Binder design against a Flavobacterium intein

The target was an intein from Flavobacterium, possibly just one domain of it.

Target sequence: MDSTIKRNAKHTMKQLLYLFTILFFNQLYSQTVVVQTIYKSIPPQEFSLEKNDFIFDTKEGTLLKKNTQDNIENKYYIEFKKEFYDENNNFYFVEYKTDFKKHNQNSGKKSDIGIFSIMYDKKDGTVLTVVLNFLEADSPALYLTEKGEESPKVKSLFE

Starting minibinder: DEDDEDDEDDEDDEDYRRLRRKPKRFFKEHKDEIEEMFKNFFAQLAEEKGEDPDDYEYEFEIVDFGDDDSFSWFEFRRKKKR

The two are predicted to dock like this:
């Protein structure tokens, strides 16, 4: 067997593996999650139509909420806190909290301090709900995506 | 000899625990109102899609996740009658 061929194949395989690793890290490390929601409630208030874009930028450590009807934007400084899986309902949660260092460095308001959560449908990875839980608010604000309006659901719960 | 113990636990953890528990008390105090809110919303959505809301049964439950830092959430189930 030609050792030159084996050496070239090994080098090519290393390059491919290295390239895939870089692409994979760029996906994970620089991941920006964009969520479009259509209904909002601050329980026990009824859900009302309010369209928002939520942009979770984990590289910059920010959450940008843009109301697409009036173009008002709110920016929050966030850091990852935890993730957990609800096996009973096949939900996957990602939870962020206020990054107090960045918040304070940017003259952040006390009213913007909170916990910011994304709930995913585990089966297909789509976002169902965004939850904004502010320190100064009594109730968290619930924002539903189009899929989340069919319930914060697992299909088995509806069949 | 593990000297690299992470002791970044500070007052932020207490604020975080308070934030997590605050909605739990509110949800328990307003459980019936929140349940009615969800029922009304999903019944309205069914009607807007041309479905009969009376074809469905609804269940609502407040769910606590895990440990001392428990997180309260809503579980709402809709099941078609037949």
């Amino acid at each position: 067997m030609d050792s030159t061929i084996k050496r070239n194949a090994k080098h090519t395989m290393k390059q491919l593996l290295y390239l895939f690793t870089i692409l994979f890290f760029n996906q994970l490390y620089s991941q920006t999650v964009v969520v479009q929601t259509i209904y909002k409630s601050i329980p026990p208030q009824e859900f009302s139509l309010e369209k928002n874009d939520f942009i979770f930028d984990t590289k910059e450590g920010t959450l940008l909420k843009k109301n697409t009807q009036d173009n008002i934007e709110n920016k929050y400084y966030i850091e990852f806190k935890k993730e957990f899986y609800d096996e009973n309902n096949n939900f996957y949660f990602v939870e962020y909290k206020t990054d107090f260092k960045k918040h304070n460095q940017n003259s952040g308001k006390k009213s913007d301090i909170g916990i910011f959560s994304i709930m995913y449908d585990k089966k297909d990875g789509t976002v169902l709900t965004v939850v904004l839980n502010f320190l100064e608010a009594d109730s968290p604000a619930l924002y539903l995506t189009e899929k989340g309006e069919e319930s914060p659901k697992v299909k088995s719960l509806f069949e | 000899d593990e000297d690299d113990e992470d002791d970044e636990d500070d007052e932020d953890d207490e604020d975080y625990r308070r934030l997590r528990r605050k909605p739990k008390r509110f949800f328990k105090e307003h459980k019936d109102e929140i349940e009615e809110m969800f029922k009304n919303f999903f019944a309205q959505l069914a009607e807007e899609k041309g479905e009969d809301p009376d074809d469905y049964e609804y269940e609502f439950e407040i769910v606590d996740f895990g440990d001392d830092d428990s997180f309260s959430w809503f579980e709402f189930r809709r099941k078609k009658k037949r």

All structures and binding effects here were computed, and only experiments could confirm them.

The first mutant combined L19A, I34L and M37I, and the predicted verdict was a large loss. No reliable binding mode remained. In the binder's first helix, L19 had rested on target G114, I115 and L135, while I34 and M37 shared target P43 and P44. Alanine probably left too little side chain for the first patch.

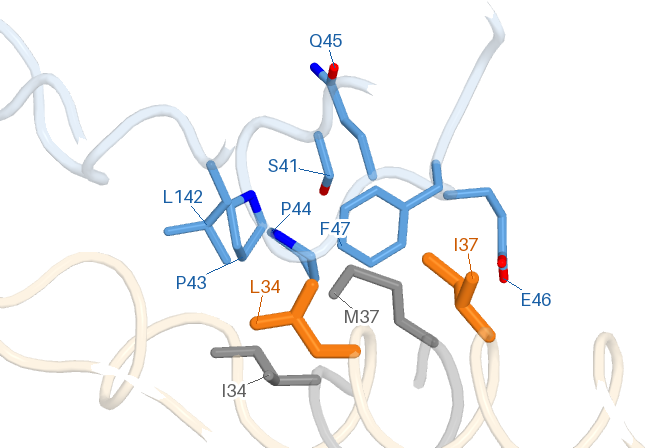
Binder M37I and I34L, overlaid on the earlier pose near target P43, P44 and F47, with old side chains gray, new ones orange and target residues blue. These views use one predicted model apiece and draw its polar contacts as dashes; the discussion ignores those that don't recur across predictions.

With R20W, P23E and F76I, predicted engagement waned, and the placement became uncertain. Binder R20 had formed a salt bridge with target E95, P23 had lain against target P140, and F76 had hardly reached the target. No single cause stood out.

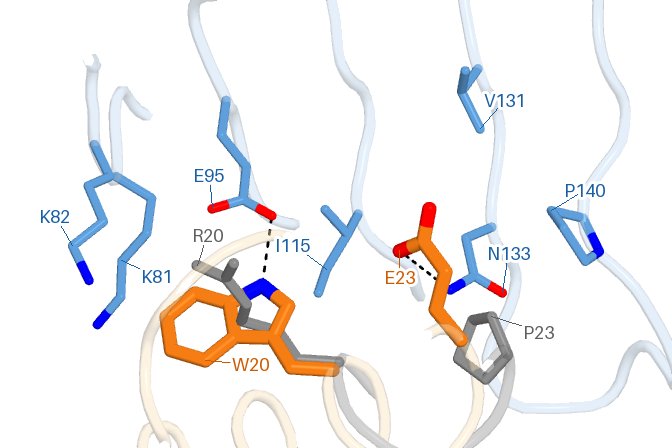
Binder R20W and P23E near target E95, I115 and P140.

As for D15K with F42Y, the mutant was predicted to bind more tightly and became the working design. Binder D15 had lacked a stable partner, whereas lysine's longer chain reached target F100 and L135, a plausible source of the gain. Y42 only grazed target L144, G148, E149 and P152, where phenylalanine had packed against P152.

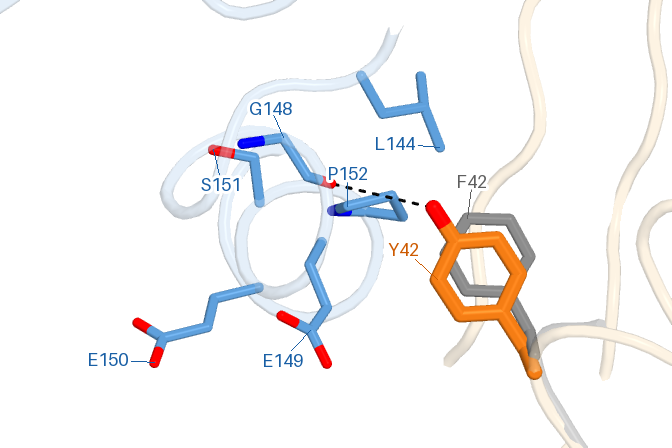
Binder F42Y near target L144, E149 and P152.

The modelled grip of the F26I, Y42F mutant was looser than the working design's. Binder F26 had spanned target P43, P44, D138 and S139, but isoleucine kept only S139, suggesting that a broad ring bridged these two loops better. The restored F42 just brushed target E149.

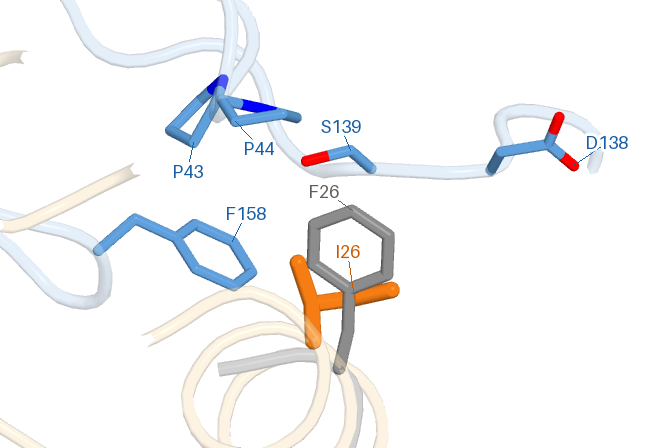
Binder F26I near target P43, P44, D138 and S139.

Put simply, L19V, R20N and R77N made the binder stick far less tightly in the prediction, with no dependable pose. Binder L19 had covered target G114, I115 and N133 through L135, perhaps beyond valine's reach. The asparagines also replaced the arginines that had met target E95 and S156.

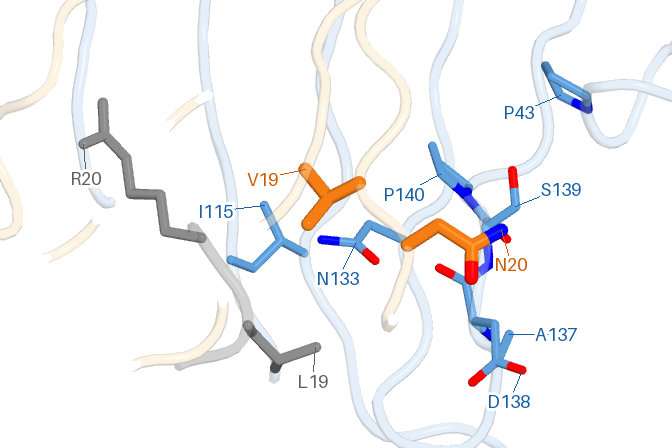
Binder L19V and R20N, overlaid on the earlier pose near target I115 and N133.

For F41M, F74Y and R77N, the computed verdict was a heavy loss, and the complex was poorly defined. Binder F41 had sat against target Y39, F47 and L144, a surface that may prefer a flat ring to flexible methionine. On the binder's second strand, F74 had touched target L142.

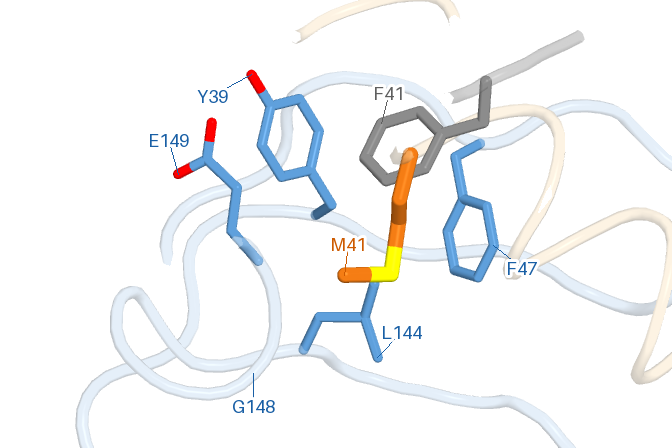
Binder F41M, overlaid on the earlier pose near target Y39, F47 and L144.

Predicted engagement by the D12Y, M37L, K49D mutant fell sharply, leaving no trustworthy pose. Binder D12 had contacted target F100, and M37 the target stretch from P43 to F47. Aspartate at 49 might have relieved repulsion from target K153, so the old contacts did not readily explain the collapse.

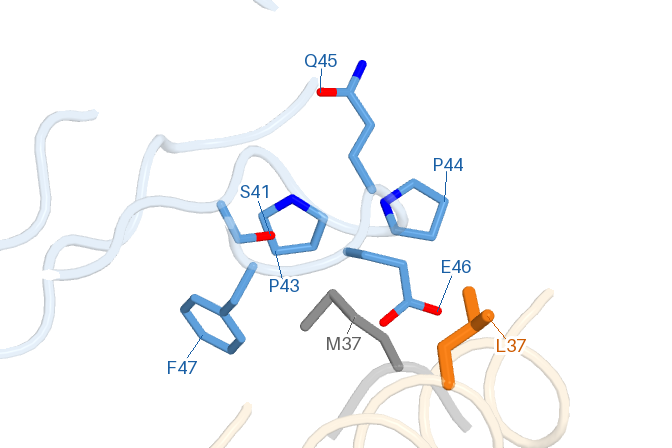
Binder M37L, overlaid on the earlier pose near target P43 through F47.

With L19D, D69G and E75F, the binder was expected to bind much more loosely, and it found no convincing position. Aspartate put a charge where binder L19 had met target I115 and L135, probably a costly burial. Glycine removed a binder loop's salt bridge to target K82, while binder E75 had only skimmed target N89.

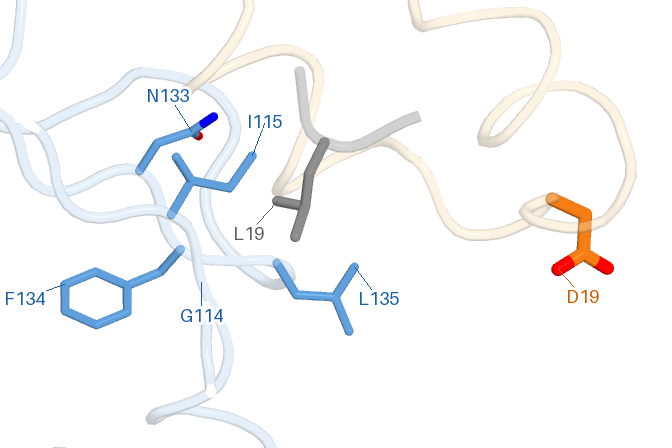
Binder L19D, overlaid on the earlier pose near target I115, F134 and L135.

The F41I, F65Y mutant's predicted grip was far looser, its pose unreliable. Isoleucine removed the ring facing target Y39, F47 and L144, while tyrosine added a hydroxyl to a binder loop residue that had packed against target D86 and F93. Either could have been responsible.

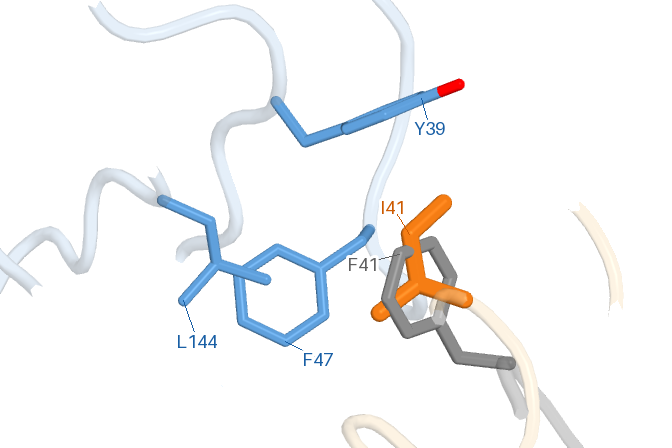
Binder F41I near target Y39, F47 and L144.

Together, M37I, N40R and E75N made the binder stick less tightly in the model. R40 turned a hydrogen bond with target E46 into a salt bridge, and N75 reached target F91. However, I37 lost target Q45, and binder F26 and I34 lost target D138 and P44, respectively. Poorer packing along these loops may have outweighed the charge pair.

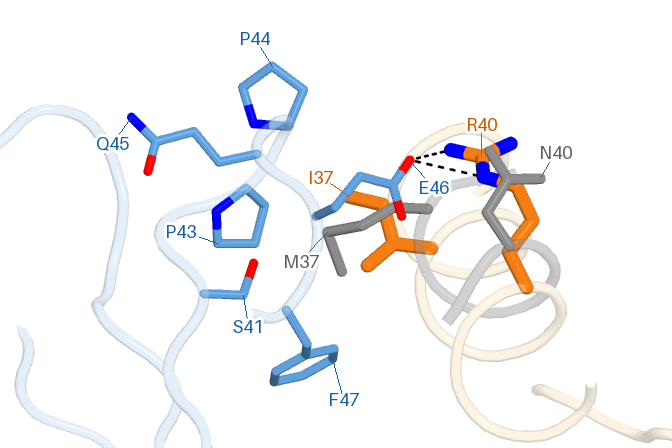
Binder M37I and N40R near target P44, Q45 and E46.

The predicted verdict on F26N, K49Y and R78Y was a large loss, without a credible pose. Binder K49 and R78 had both lain near the like-charged target K153, but removing those charges brought no net benefit. Small, polar asparagine probably could not replace F26 between the target's P43 and S139 loops.

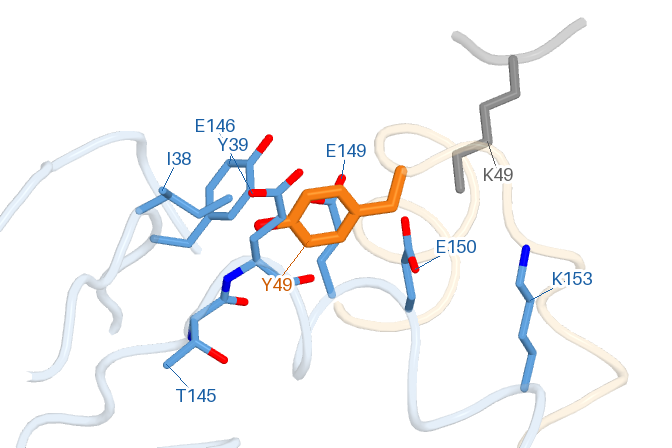
Binder K49Y, overlaid on the earlier pose near target E146, E149 and K153.

With L19R, N40R and F41L, computed engagement dropped steeply and no pose was well supported. Arginine could still have paired with target E46 from position 40, but the mutant put a charge against target I115 and L135 and removed the ring beside target Y39 and F47, both likelier culprits.

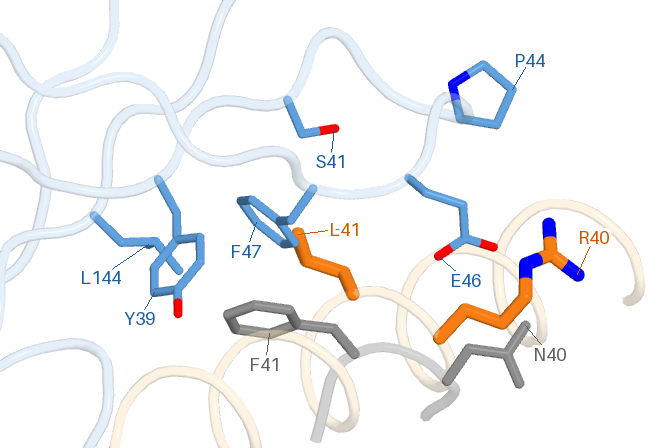
Binder F41L and N40R, overlaid on the earlier pose near target Y39, E46 and F47.

As for Y16F, R20M and L45A, the mutant was predicted to bind far more loosely, with its placement unresolved. Binder Y16 had hydrogen-bonded to target E95 and R20 had paired with its charge, so losing both partners may have stranded that carboxylate. Alanine also shortened the side chain that had met target E149.

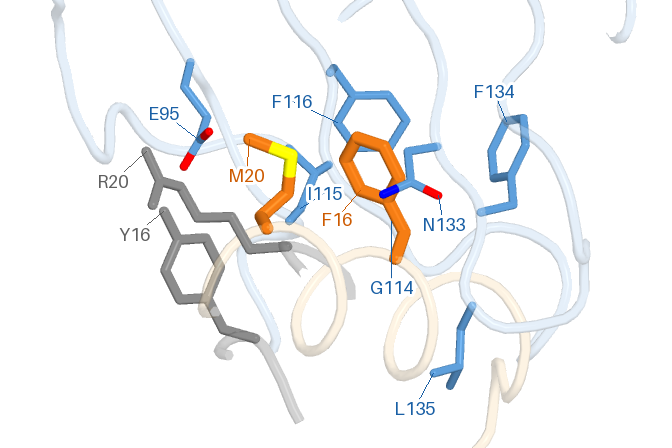
Binder Y16F and R20M, overlaid on the earlier pose near target E95 and I115.

The P23Q, M37L, N40K mutant had a tighter predicted grip and became the working design. The pose shifted. Q23 traded proline's packing on target P140 for a hydrogen bond to target N133, and K40 both packed against target E46 and formed a salt bridge with it. L37 kept target P43 through E46 but lost F47, so leucine was tolerated here despite the earlier collapse. Binder F38 gained target L142 and L144.

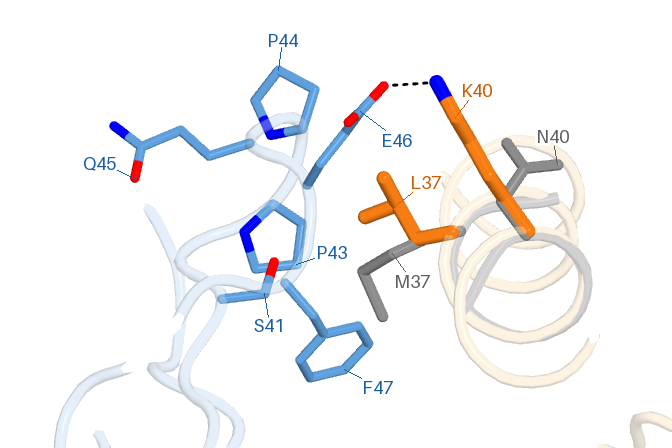
Binder M37L and N40K near target P43 through F47, with the old binder overlaid on the new pose.

In short, F26Y, I34L and F38W were predicted to make the binder stick less tightly. Y26 kept target S139 and P140 but lost P43, and W38 kept target F47 and L144 but lost L142. L34 still met target P43. The larger aromatics apparently fitted less well, although neither was tested alone.

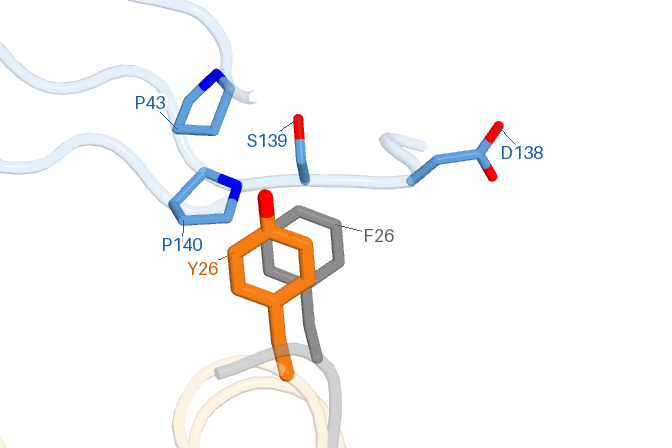
Binder F26Y near target P43, S139 and P140.

For R20L, F41H and W73F, the computed verdict was a gain, and all three entered the working design. L20 kept target I115 and gave up the E95 salt bridge, but also removed a positive charge beside target K82. That bridge was therefore dispensable, at least with binder Y16 present. H41 retained target Y39, F47 and L144, consistent with a need for a ring. F73 covered target F93, S117, M119 and V131, just as tryptophan had.

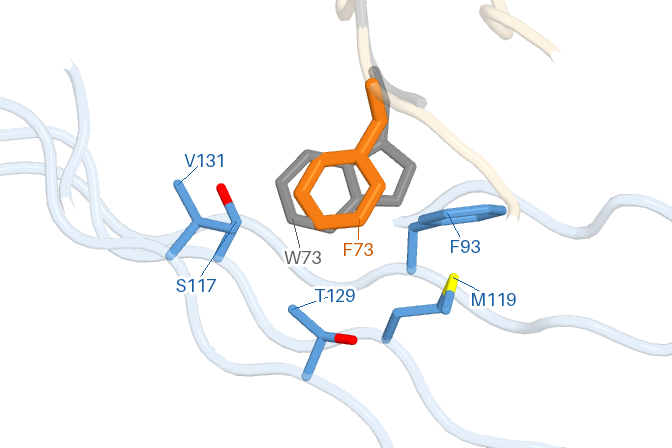
Binder W73F near target F93, S117, M119 and V131.

Modelled engagement by the K22Y, R78Y mutant waned greatly. Binder K22 had hydrogen-bonded to the backbone of target L135 and A137, whereas tyrosine bonded to and packed against target D138. Binder K15 and L19 lost target I113, and binder R18 lost target L135, suggesting that lysine had helped seat this part of the helix. Y78 removed a charge near target K147 but found no lasting partner.

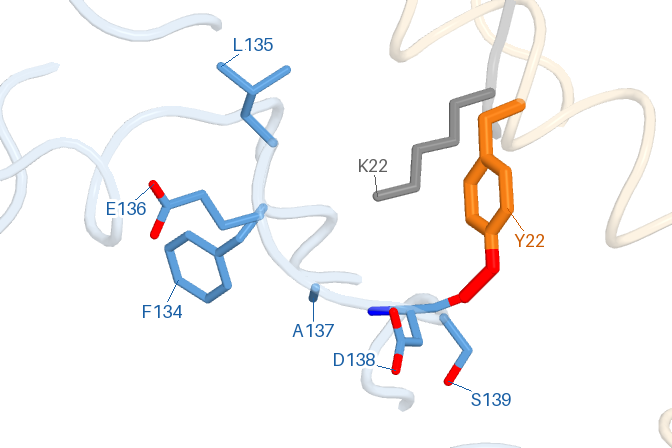
Binder K22Y near target L135, A137 and D138.

With F26W, F74P and R77Q, the mutant was predicted to bind more tightly and became the working design. W26 kept target P43, S139 and P140 and added a hydrogen bond to the target's D138 backbone, plausibly through its indole NH. P74 retained target V131 but lost L142. Q77 preserved arginine's hydrogen bond to target N89 and its packing on N89 and F91. The tryptophan was an attractive explanation, but was not isolated.

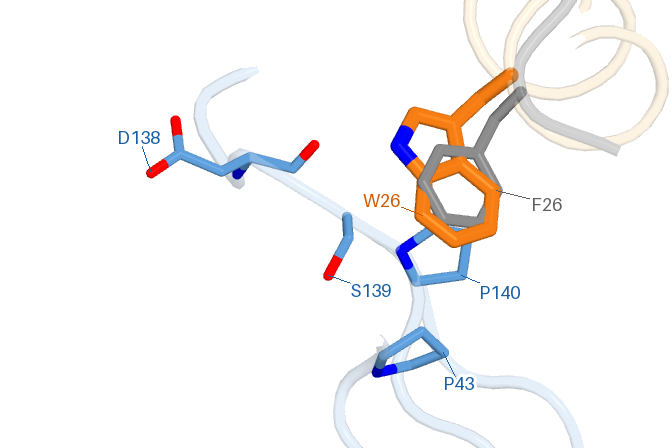
Binder F26W near target P43, D138, S139 and P140.

This was the best design overall, predicted to bind far better than the start and with a confidently modelled interface. It carried D15K, R20L, P23Q, F26W, M37L, N40K, F41H, F42Y, W73F, F74P and R77Q.

Final sequence: DEDDEDDEDDEDDEKYRRLLRKQKRWFKEHKDEIEELFKKHYAQLAEEKGEDPDDYEYEFEIVDFGDDDSFSFPEFQRKKKR

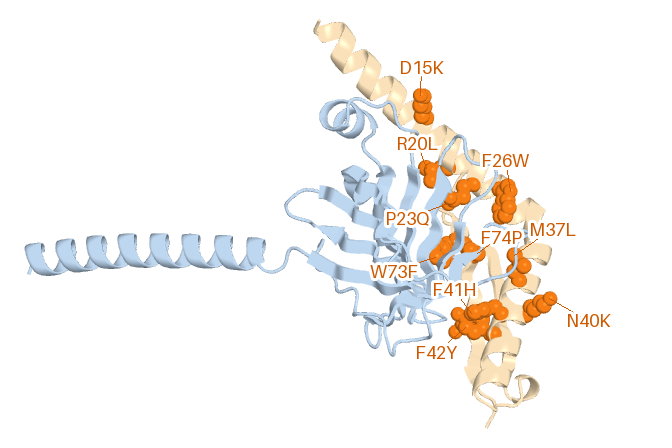
The final complex, with the target pale blue, the binder pale orange and side chains that differ from the start as orange spheres.

The replacements always came in groups, so the lessons for individual positions remained inferences. Along the binder's long helix, the predictions favored leucine at 19 against target I115 and L135, tyrosine at 16 bonding to target E95, and a large ring, preferably tryptophan, at 26 between target P43 and P140. Further along, they favored L37 on the target's P43 loop, F38 against target F47, L142 and L144, and histidine or phenylalanine at 41 beside target Y39. Around this packing they favored lysine at 15 reaching target L135, lysine at 22 for the target's backbone carbonyls, glutamine at 23 for target N133, and lysine at 40 for target E46. On the binder's loop and strand, F65, F71 and F73 covered target F93, with Q77 bonding to target N89.

The changes to avoid, judging by the mutants with weaker predicted binding, were smaller or charged residues at 19, non-aromatic side chains at 26 or 41, and tyrosine in place of K22. An extra salt bridge was not enough when nearby packing suffered.